The starting design was a 112-residue nanobody directed at a Bacteroidota protein of the polyketide cyclase / dehydrase and lipid transport family. All structures and binding outcomes here were computed, with no affinity measurements behind them.

Target sequence: MAKPLEIVSKITKNNCMDSQLYAFVSDFRNFAAMVPEEHRDKAQFSEHSVTIQVMQSIQVSLQIIEEEPYKLIKLGSEQSKEFCIWIQLKQVAPYDTRIRITLHAEIPMMAKMFAKGKLQTFVDGFADALAQIPVYAFQGNNLN

Starting nanobody: EVQLVESGGGLVQAGGSLRLSCVASGITVGSAFMAWYRQPPGNERDWVATIWDDKIHYADSVKGRFTVSRDNAKNTLYLQMNSLEPEDTATYYCWDKRNQIWGQGTLVTVSS

A model of the two together, with the target as the first chain:
């Protein structure tokens, strides 16, 4: 029963510096405009947290619990261990930052079979969304 | 100008206790997203604990032994370390997320 489902996104890239992408993703209020219109009422963001409506009766609240500046942001909660999300960033060249999202879900085995495909779509879509953030959205960063 | 100054490190026997302090200026500790990190000799920096909005999260390796607290009147963040083990030997740093500022660190050495 303690074997979490692990979902790892495809690797995507943004043509930015890791410091720019990190500054953007480490303030979760920046995500509000990125959520597709059809899903905007299912997520609420604060500077360091997010609440996601997964199903009609299931709500997940995650907050930033660990960071490695420029490299990693981990979301989770001690009150609920149902979901944990890692946002991993790796700059491989100037203006070439690679992105990988990892999700762990502690859910019943029968639910794993139903959820795996949707969770894979979610993490891949998340990685794609971060890859598509335009340069002008990195406001507040110094370009020196 | 934001500045963080750690203190309270030293040499301690295994099983002992230390309390580290991080005195802040230029930010208000009570409303900041802050964290403790440690860097063992010859190793990369490891996350220890995070405090934000009255919620505290600990690395598994220190949970139950370390406690984060703060004193808003002194604008100070604390790390109480109990039941210290040799693997807790490290330079300990506090960190303020908004300004991306680190303190200078304070060395903790735990001897067996």
């Amino acid at each position: 029963m303690a074997k979490p489902l692990e979902i790892v996104s495809k690797i995507t890239k943004n043509n930015c510096m890791d410091s720019q992408l990190y500054a953007f993703v480490s303030d979760f209020r920046n995500f509000a405009a990125m959520v597709p219109e059809e899903h905007r009422d299912k997520a609420q963001f604060s500077e360091h947290s997010v609440t996601i409506q997964v199903m009609q009766s299931i709500q997940v609240s995650l907050q930033i619990i660990e960071e490695e500046p420029y490299k990693l942001i981990k979301l989770g909660s001690e009150q609920s261990k149902e979901f944990c999300i890692w946002i991993q960033l790796k700059q491989v060249a100037p203006y070439d930052t690679r992105i990988r999202i990892t999700l762990h879900a502690e859910i019943p085995m029968m639910a794993k079979m139903f959820a795996k495909g949707k969770l894979q779509t979610f993490v891949d879509g998340f990685a794609d969304a971060l890859a598509q953030i335009p340069v002008y959205a990195f406001q507040g960063n110094n370009l020196n | 100008e934001v500045q963080l100054v750690e203190s309270g490190g030293g040499l301690v026997q295994a099983g002992g206790s230390l309390r580290l302090s991080c005195v802040a200026s230029g930010i208000t500790v009570g409303s900041a997203f802050m964290a403790w990190y440690r860097q063992p000799p010859g190793n990369e920096r490891d996350w220890v604990a995070t405090i934000w909005d009255d919620k505290i999260h600990y690395a598994d390796s220190v949970k139950g032994r370390f406690t984060v607290s703060r004193d808003n009147a002194k604008n100070t963040l604390y790390l109480q370390m109990n039941s210290l083990e040799p693997e807790d030997t490290a330079t300990y740093y506090c960190w303020d997320k908004r300004n991306q500022i680190w303190g200078q660190g304070t060395l903790v050495t735990v001897s067996s």

Residues are numbered sequentially along each chain, not by an antibody scheme. The nanobody lay along the target strand from Gln63 to Glu67, with its framework Tyr37 and CDR2 Thr50 hydrogen-bonded to the strand's backbone and its Trp47 against the target's Ile65 and Glu66. CDR1 and CDR2 covered the target's loop residue His48, while CDR3 reached the target's Ser26, Glu47 and Pro69. Each candidate was compared with its parent, the best design up to that point.

## Candidate 1: p.Arg98Glu

Arg98, in CDR3, formed a salt bridge with the target's Glu47. Predicted affinity decreased sharply with the edit. No reliable binding mode emerged, probably because the charge reversal replaced an attraction with a repulsion between carboxylates.

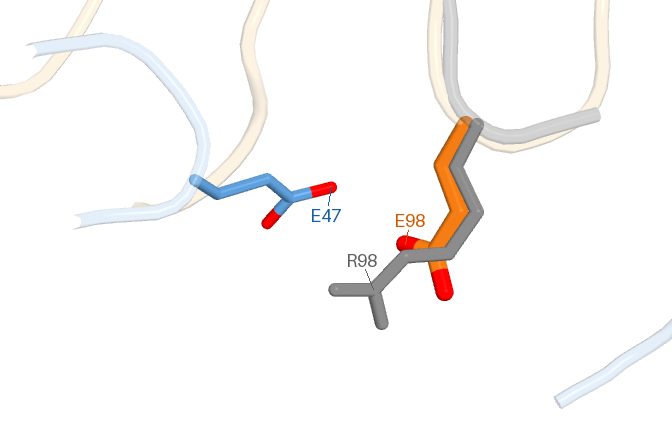
The p.Arg98Glu edit beside Glu47, with the old side chain gray, the new one orange and the target blue. In every panel, a dashed line is a polar contact in that particular model; the description keeps to bonds found in a majority of the models.

## Candidate 2: p.Tyr58Asp + p.Lys97Arg

Tyr58, in CDR2, had no lasting target contact. Lys97, in CDR3, lay against the target's Ser26, His48 and Glu67, hydrogen-bonding to the Ser26 backbone and His48 and forming a salt bridge with Glu67. The candidate was far inferior by the score and could not be placed with confidence. Arginine keeps the charge, but its broader tip may not fit this site; the new aspartate could also have been responsible.

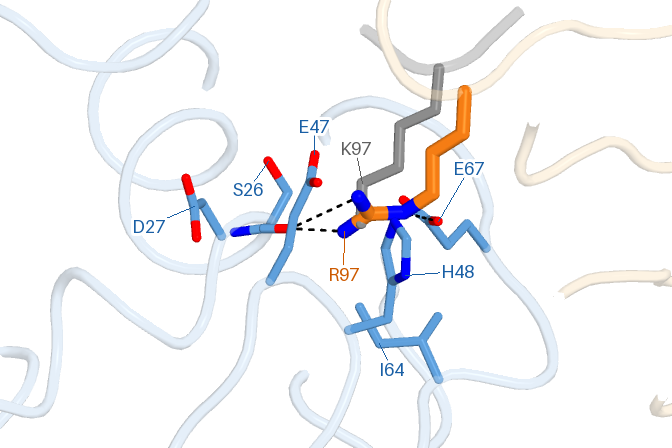
The p.Lys97Arg edit among target residues including Ser26, His48 and Glu67.

## Candidate 3: p.Lys97Gly

This edit alone removed the CDR3 side chain that linked the target's Ser26, His48 and Glu67. The nanobody was predicted to bind much more weakly, and its position became uncertain. Glycine offers neither charge nor reach, which suggests that the lysine served as an anchor.

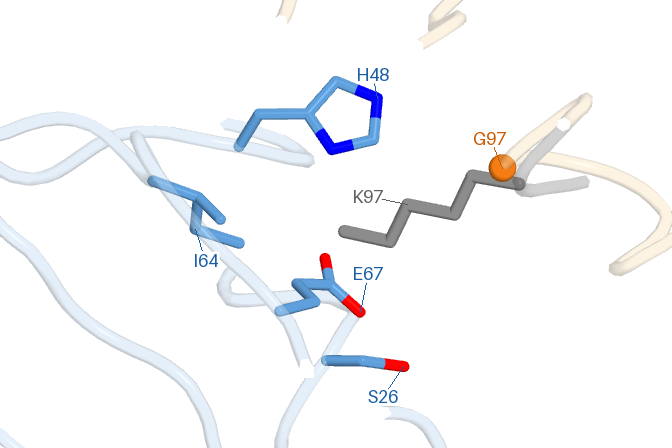
The p.Lys97Gly edit laid onto the parent's pose, with target Ser26, His48, Ile64 and Glu67.

## Candidate 4: p.Phe33Ala + p.Lys55Leu

Phe33, in CDR1, rested on the target's His48 and Ile64, and Lys55, in CDR2, touched its Gln63. A large decrease in predicted affinity followed, with no dependable pose. Alanine may have left a gap where the ring had been, although the loss of the lysine's charge could have contributed.

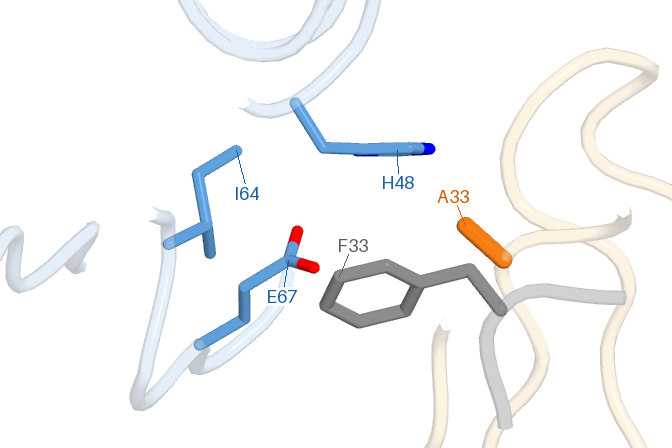
The p.Phe33Ala edit with target His48, Ile64 and Glu67.

## Candidate 5: p.Ile56His

Ile56, in CDR2, only grazed the target's Glu78. Predicted affinity increased, and this candidate became the parent. His56 made no persistent contact with the target, so the contacts do not explain the gain.

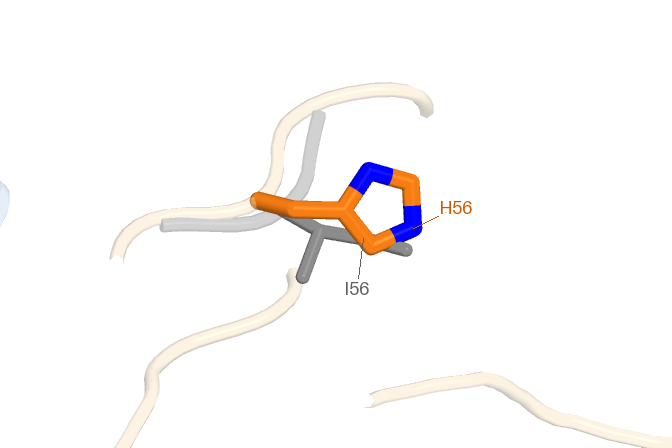
The p.Ile56His edit, with no target residue near enough to be drawn.

## Candidate 6: p.Thr50Gln

Thr50, in CDR2, hydrogen-bonded to the backbone of the target's Ile65. By the score, the glutamine variant was greatly inferior, and it lacked a convincing pose. Glutamine can also form hydrogen bonds, but was probably too long for a position so close to the strand.

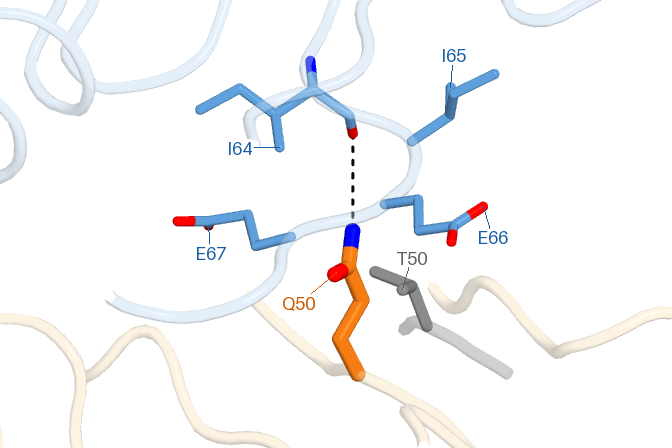
The p.Thr50Gln edit beside target Ile64 to Glu67.

## Candidate 7: p.Phe33Leu

An aliphatic side chain replaced the CDR1 ring that rested on the target's His48 and Ile64. Much weaker binding was predicted. Leu33 still touched both residues, but the nanobody's Lys97 lost its hydrogen bond to His48. The flat ring may have held that histidine in place for the lysine.

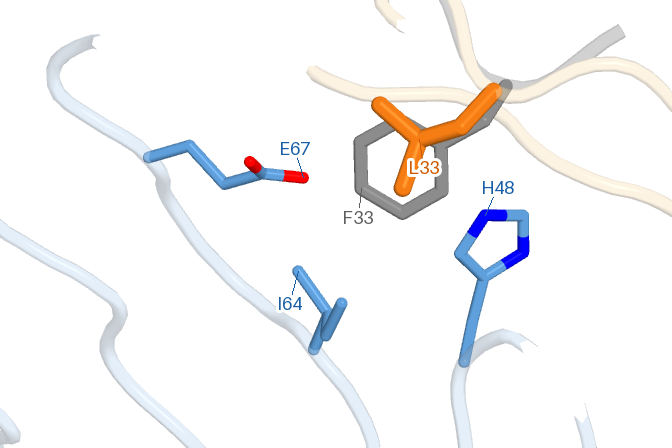
The p.Phe33Leu edit with target His48, Ile64 and Glu67.

## Candidate 8: p.Phe33Gly + p.Lys55Gly

Both side chains were removed: Phe33 from the target's His48 and Ile64, and Lys55 from its Gln63 and a salt bridge with Glu78 seen in this parent. Predicted affinity decreased steeply.

The nanobody shifted, with the Gly33 backbone hydrogen-bonding to the target's Glu47 and Gly55 making no stable contact. Its Tyr37, Trp52 and His57 found new contacts, but Thr50 and Lys97 lost their hydrogen bonds to the target's Ile65 and His48, and Trp95 left Glu67. The new contacts apparently could not make up for the old.

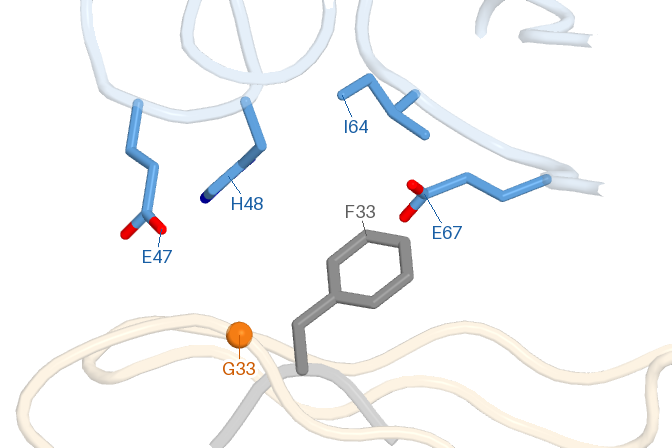
The p.Phe33Gly edit with target Glu47, His48, Ile64 and Glu67.

## Candidate 9: p.Phe33Ile

Isoleucine took the place of the CDR1 ring over the target's His48 and Ile64. The candidate proved far inferior by the score, with no well-defined pose. As with leucine, hydrophobicity alone seemed unable to stand in for the ring's shape.

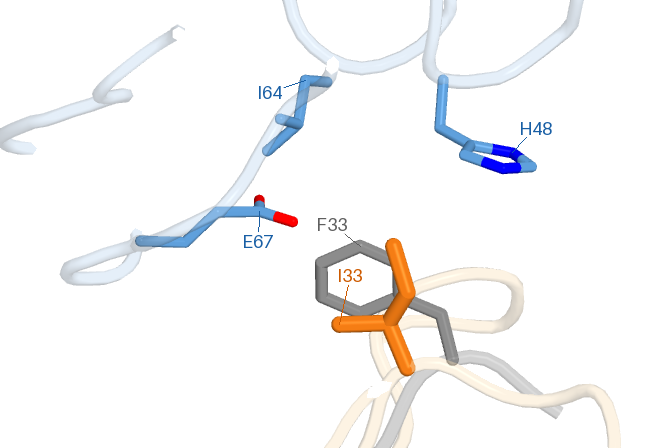
The p.Phe33Ile edit with target His48, Ile64 and Glu67.

## Candidate 10: p.Thr50Trp + p.Lys55Asn

In CDR2, Thr50 bonded to the target's Ile65 backbone, and Lys55 engaged its Gln63 and Glu78. The pair was predicted to bind far more weakly, and no trustworthy complex formed in the model. Tryptophan probably crowded the strand, as glutamine may have done, but asparagine also gave up the charge, and the effects cannot be separated.

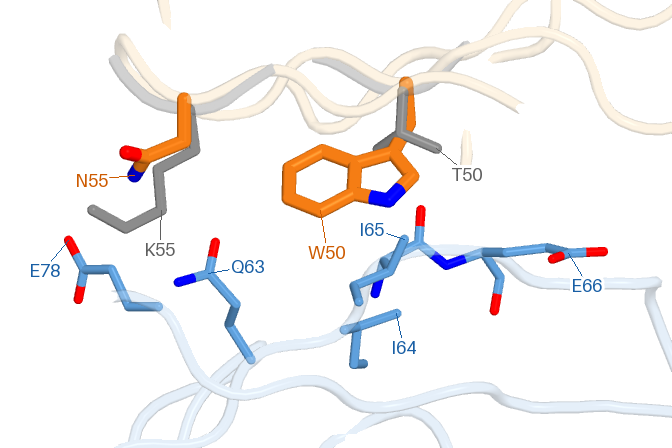
The p.Thr50Trp + p.Lys55Asn edits laid onto the parent's pose, with target Gln63 to Glu66 and Glu78.

## Candidate 11: p.Trp52Arg

Trp52, in CDR2, lay against the target's His48 and Gln63. With arginine, predicted affinity decreased greatly and the binding mode was left unresolved. A flexible, charged chain was presumably a poor substitute for a rigid aromatic face.

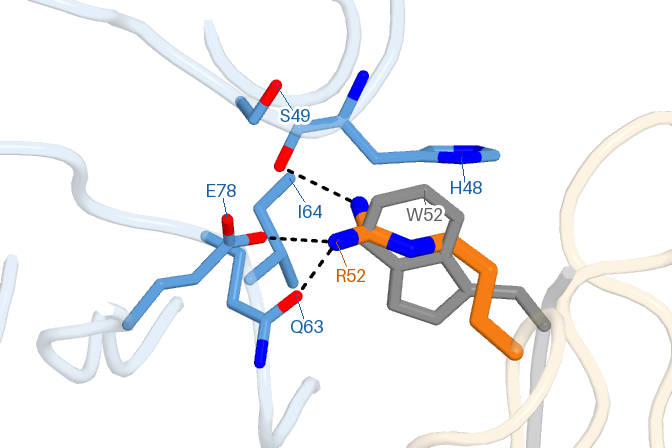
The p.Trp52Arg edit near target His48, Gln63 and Ile64.

## Candidate 12: p.Trp95Ile

Trp95, in CDR3, covered the target's Glu67 and Pro69. The score placed this candidate far below the parent, and it had no credible pose. Aromatic rings stack well on proline, and the smaller isoleucine probably could not span the same surface.

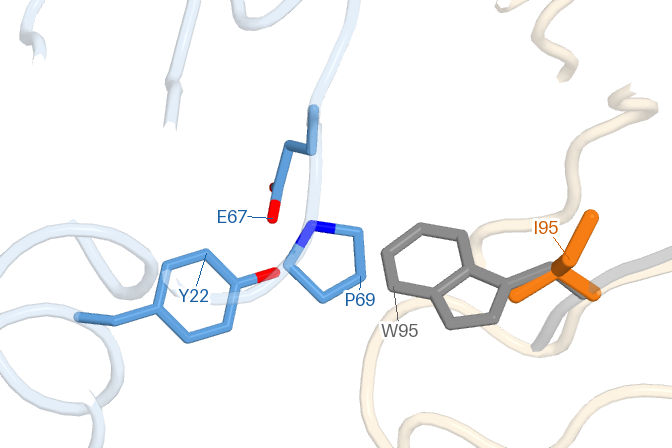
The p.Trp95Ile edit laid onto the parent's pose, with target Tyr22, Glu67 and Pro69.

## Candidate 13: p.Phe33Tyr + p.Asp54Ser

Phe33 sat on the target's His48 and Ile64, whereas Asp54, in CDR2, had no regular contact. Binding was predicted to be much weaker.

Tyr33 kept His48 and hydrogen-bonded to the target's Glu67 and Ile64 backbone, but no longer packed against Ile64. Ser54 stayed clear of the target, and the nanobody's His57 lost its packing against Gln63. Burying a hydroxyl may have cost more than the new bonds repaid, though an indirect effect of the serine is possible.

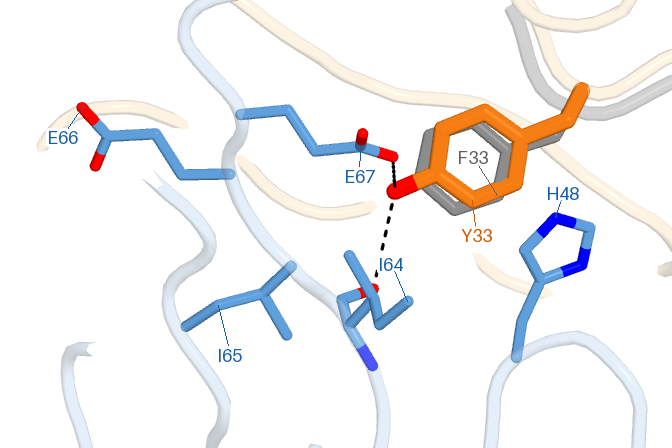
The p.Phe33Tyr edit with target His48 and Ile64 to Glu67.

## Candidate 14: p.His57Tyr + p.Gln100Met

His57, in CDR2, touched the target's Gln63 and Ile65 and hydrogen-bonded to Gln63. Gln100, in CDR3, merely brushed the target's Tyr22, Pro69 and Tyr70. The candidate was superior by the score and became the parent, retaining His56.

Tyr57 lay against the target's Ile65 and Glu78, while Met100 settled onto Tyr22, Pro69 and Tyr70. The nanobody's Phe33 also reached Glu67, and its Lys55 left Gln63. Methionine plausibly suited the patch of rings better than a polar amide, but neither edit was tested alone.

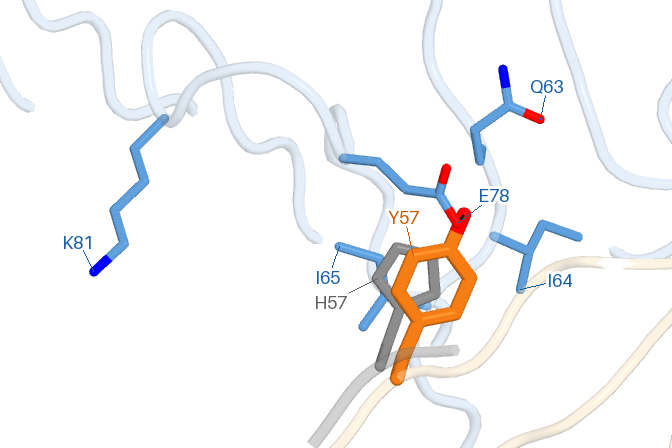
The p.His57Tyr edit with target residues including Gln63, Ile65 and Glu78.

## Candidate 15: p.Trp52Tyr

In this parent, Trp52 of CDR2 touched the target's His48 and Gln63 and hydrogen-bonded to its Ile64 backbone. The tyrosine variant was predicted to bind more tightly, and the edit was kept.

Tyr52 preserved the His48 contact and the backbone bond, and packed against Ile64 instead of Gln63, which the nanobody's Lys55 regained. Unlike arginine, tyrosine retained an aromatic face, and its smaller ring may have fitted more closely.

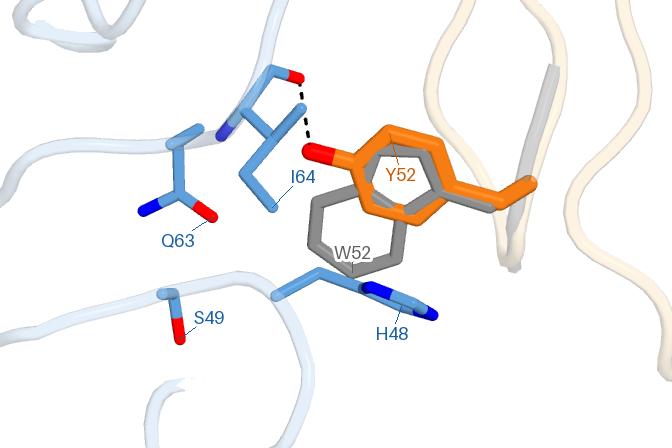
The p.Trp52Tyr edit with target His48, Ser49, Gln63 and Ile64.

## The resulting design

The best design overall carried p.Trp52Tyr + p.Ile56His + p.His57Tyr + p.Gln100Met. It was far superior to the start by the score, with a confidently modelled interface.

Final nanobody: EVQLVESGGGLVQAGGSLRLSCVASGITVGSAFMAWYRQPPGNERDWVATIYDDKHYYADSVKGRFTVSRDNAKNTLYLQMNSLEPEDTATYYCWDKRNMIWGQGTLVTVSS

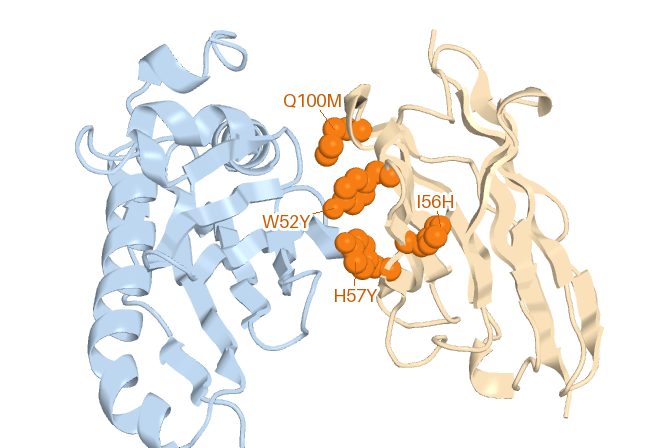
The final complex, with the target pale blue, the nanobody pale orange and the changed side chains as orange spheres.

## What the target asks of a binder

The predictions favor a binder that follows the target's Gln63 to Glu67 strand, with Tyr37, a compact Thr50 and Tyr52 hydrogen-bonding to its backbone. Over the target's His48 and Ile64, they favor phenylalanine at binder position 33 and an aromatic ring at 52, preferably tyrosine. Binder Trp95 suits the target's Pro69. Met100 on the Tyr22, Pro69 and Tyr70 patch and Tyr57 on Ile65 were favored as a pair, and His56 was favored for reasons that remain unclear.

The target's acidic residues call for positive partners: Lys97 for Glu67, Arg98 for Glu47 and, less certainly, Lys55 for Glu78. The predictions argue against reversing the charge at binder position 98, removing Lys97, enlarging Thr50, or replacing the rings at 33, 52 and 95 with non-aromatic side chains.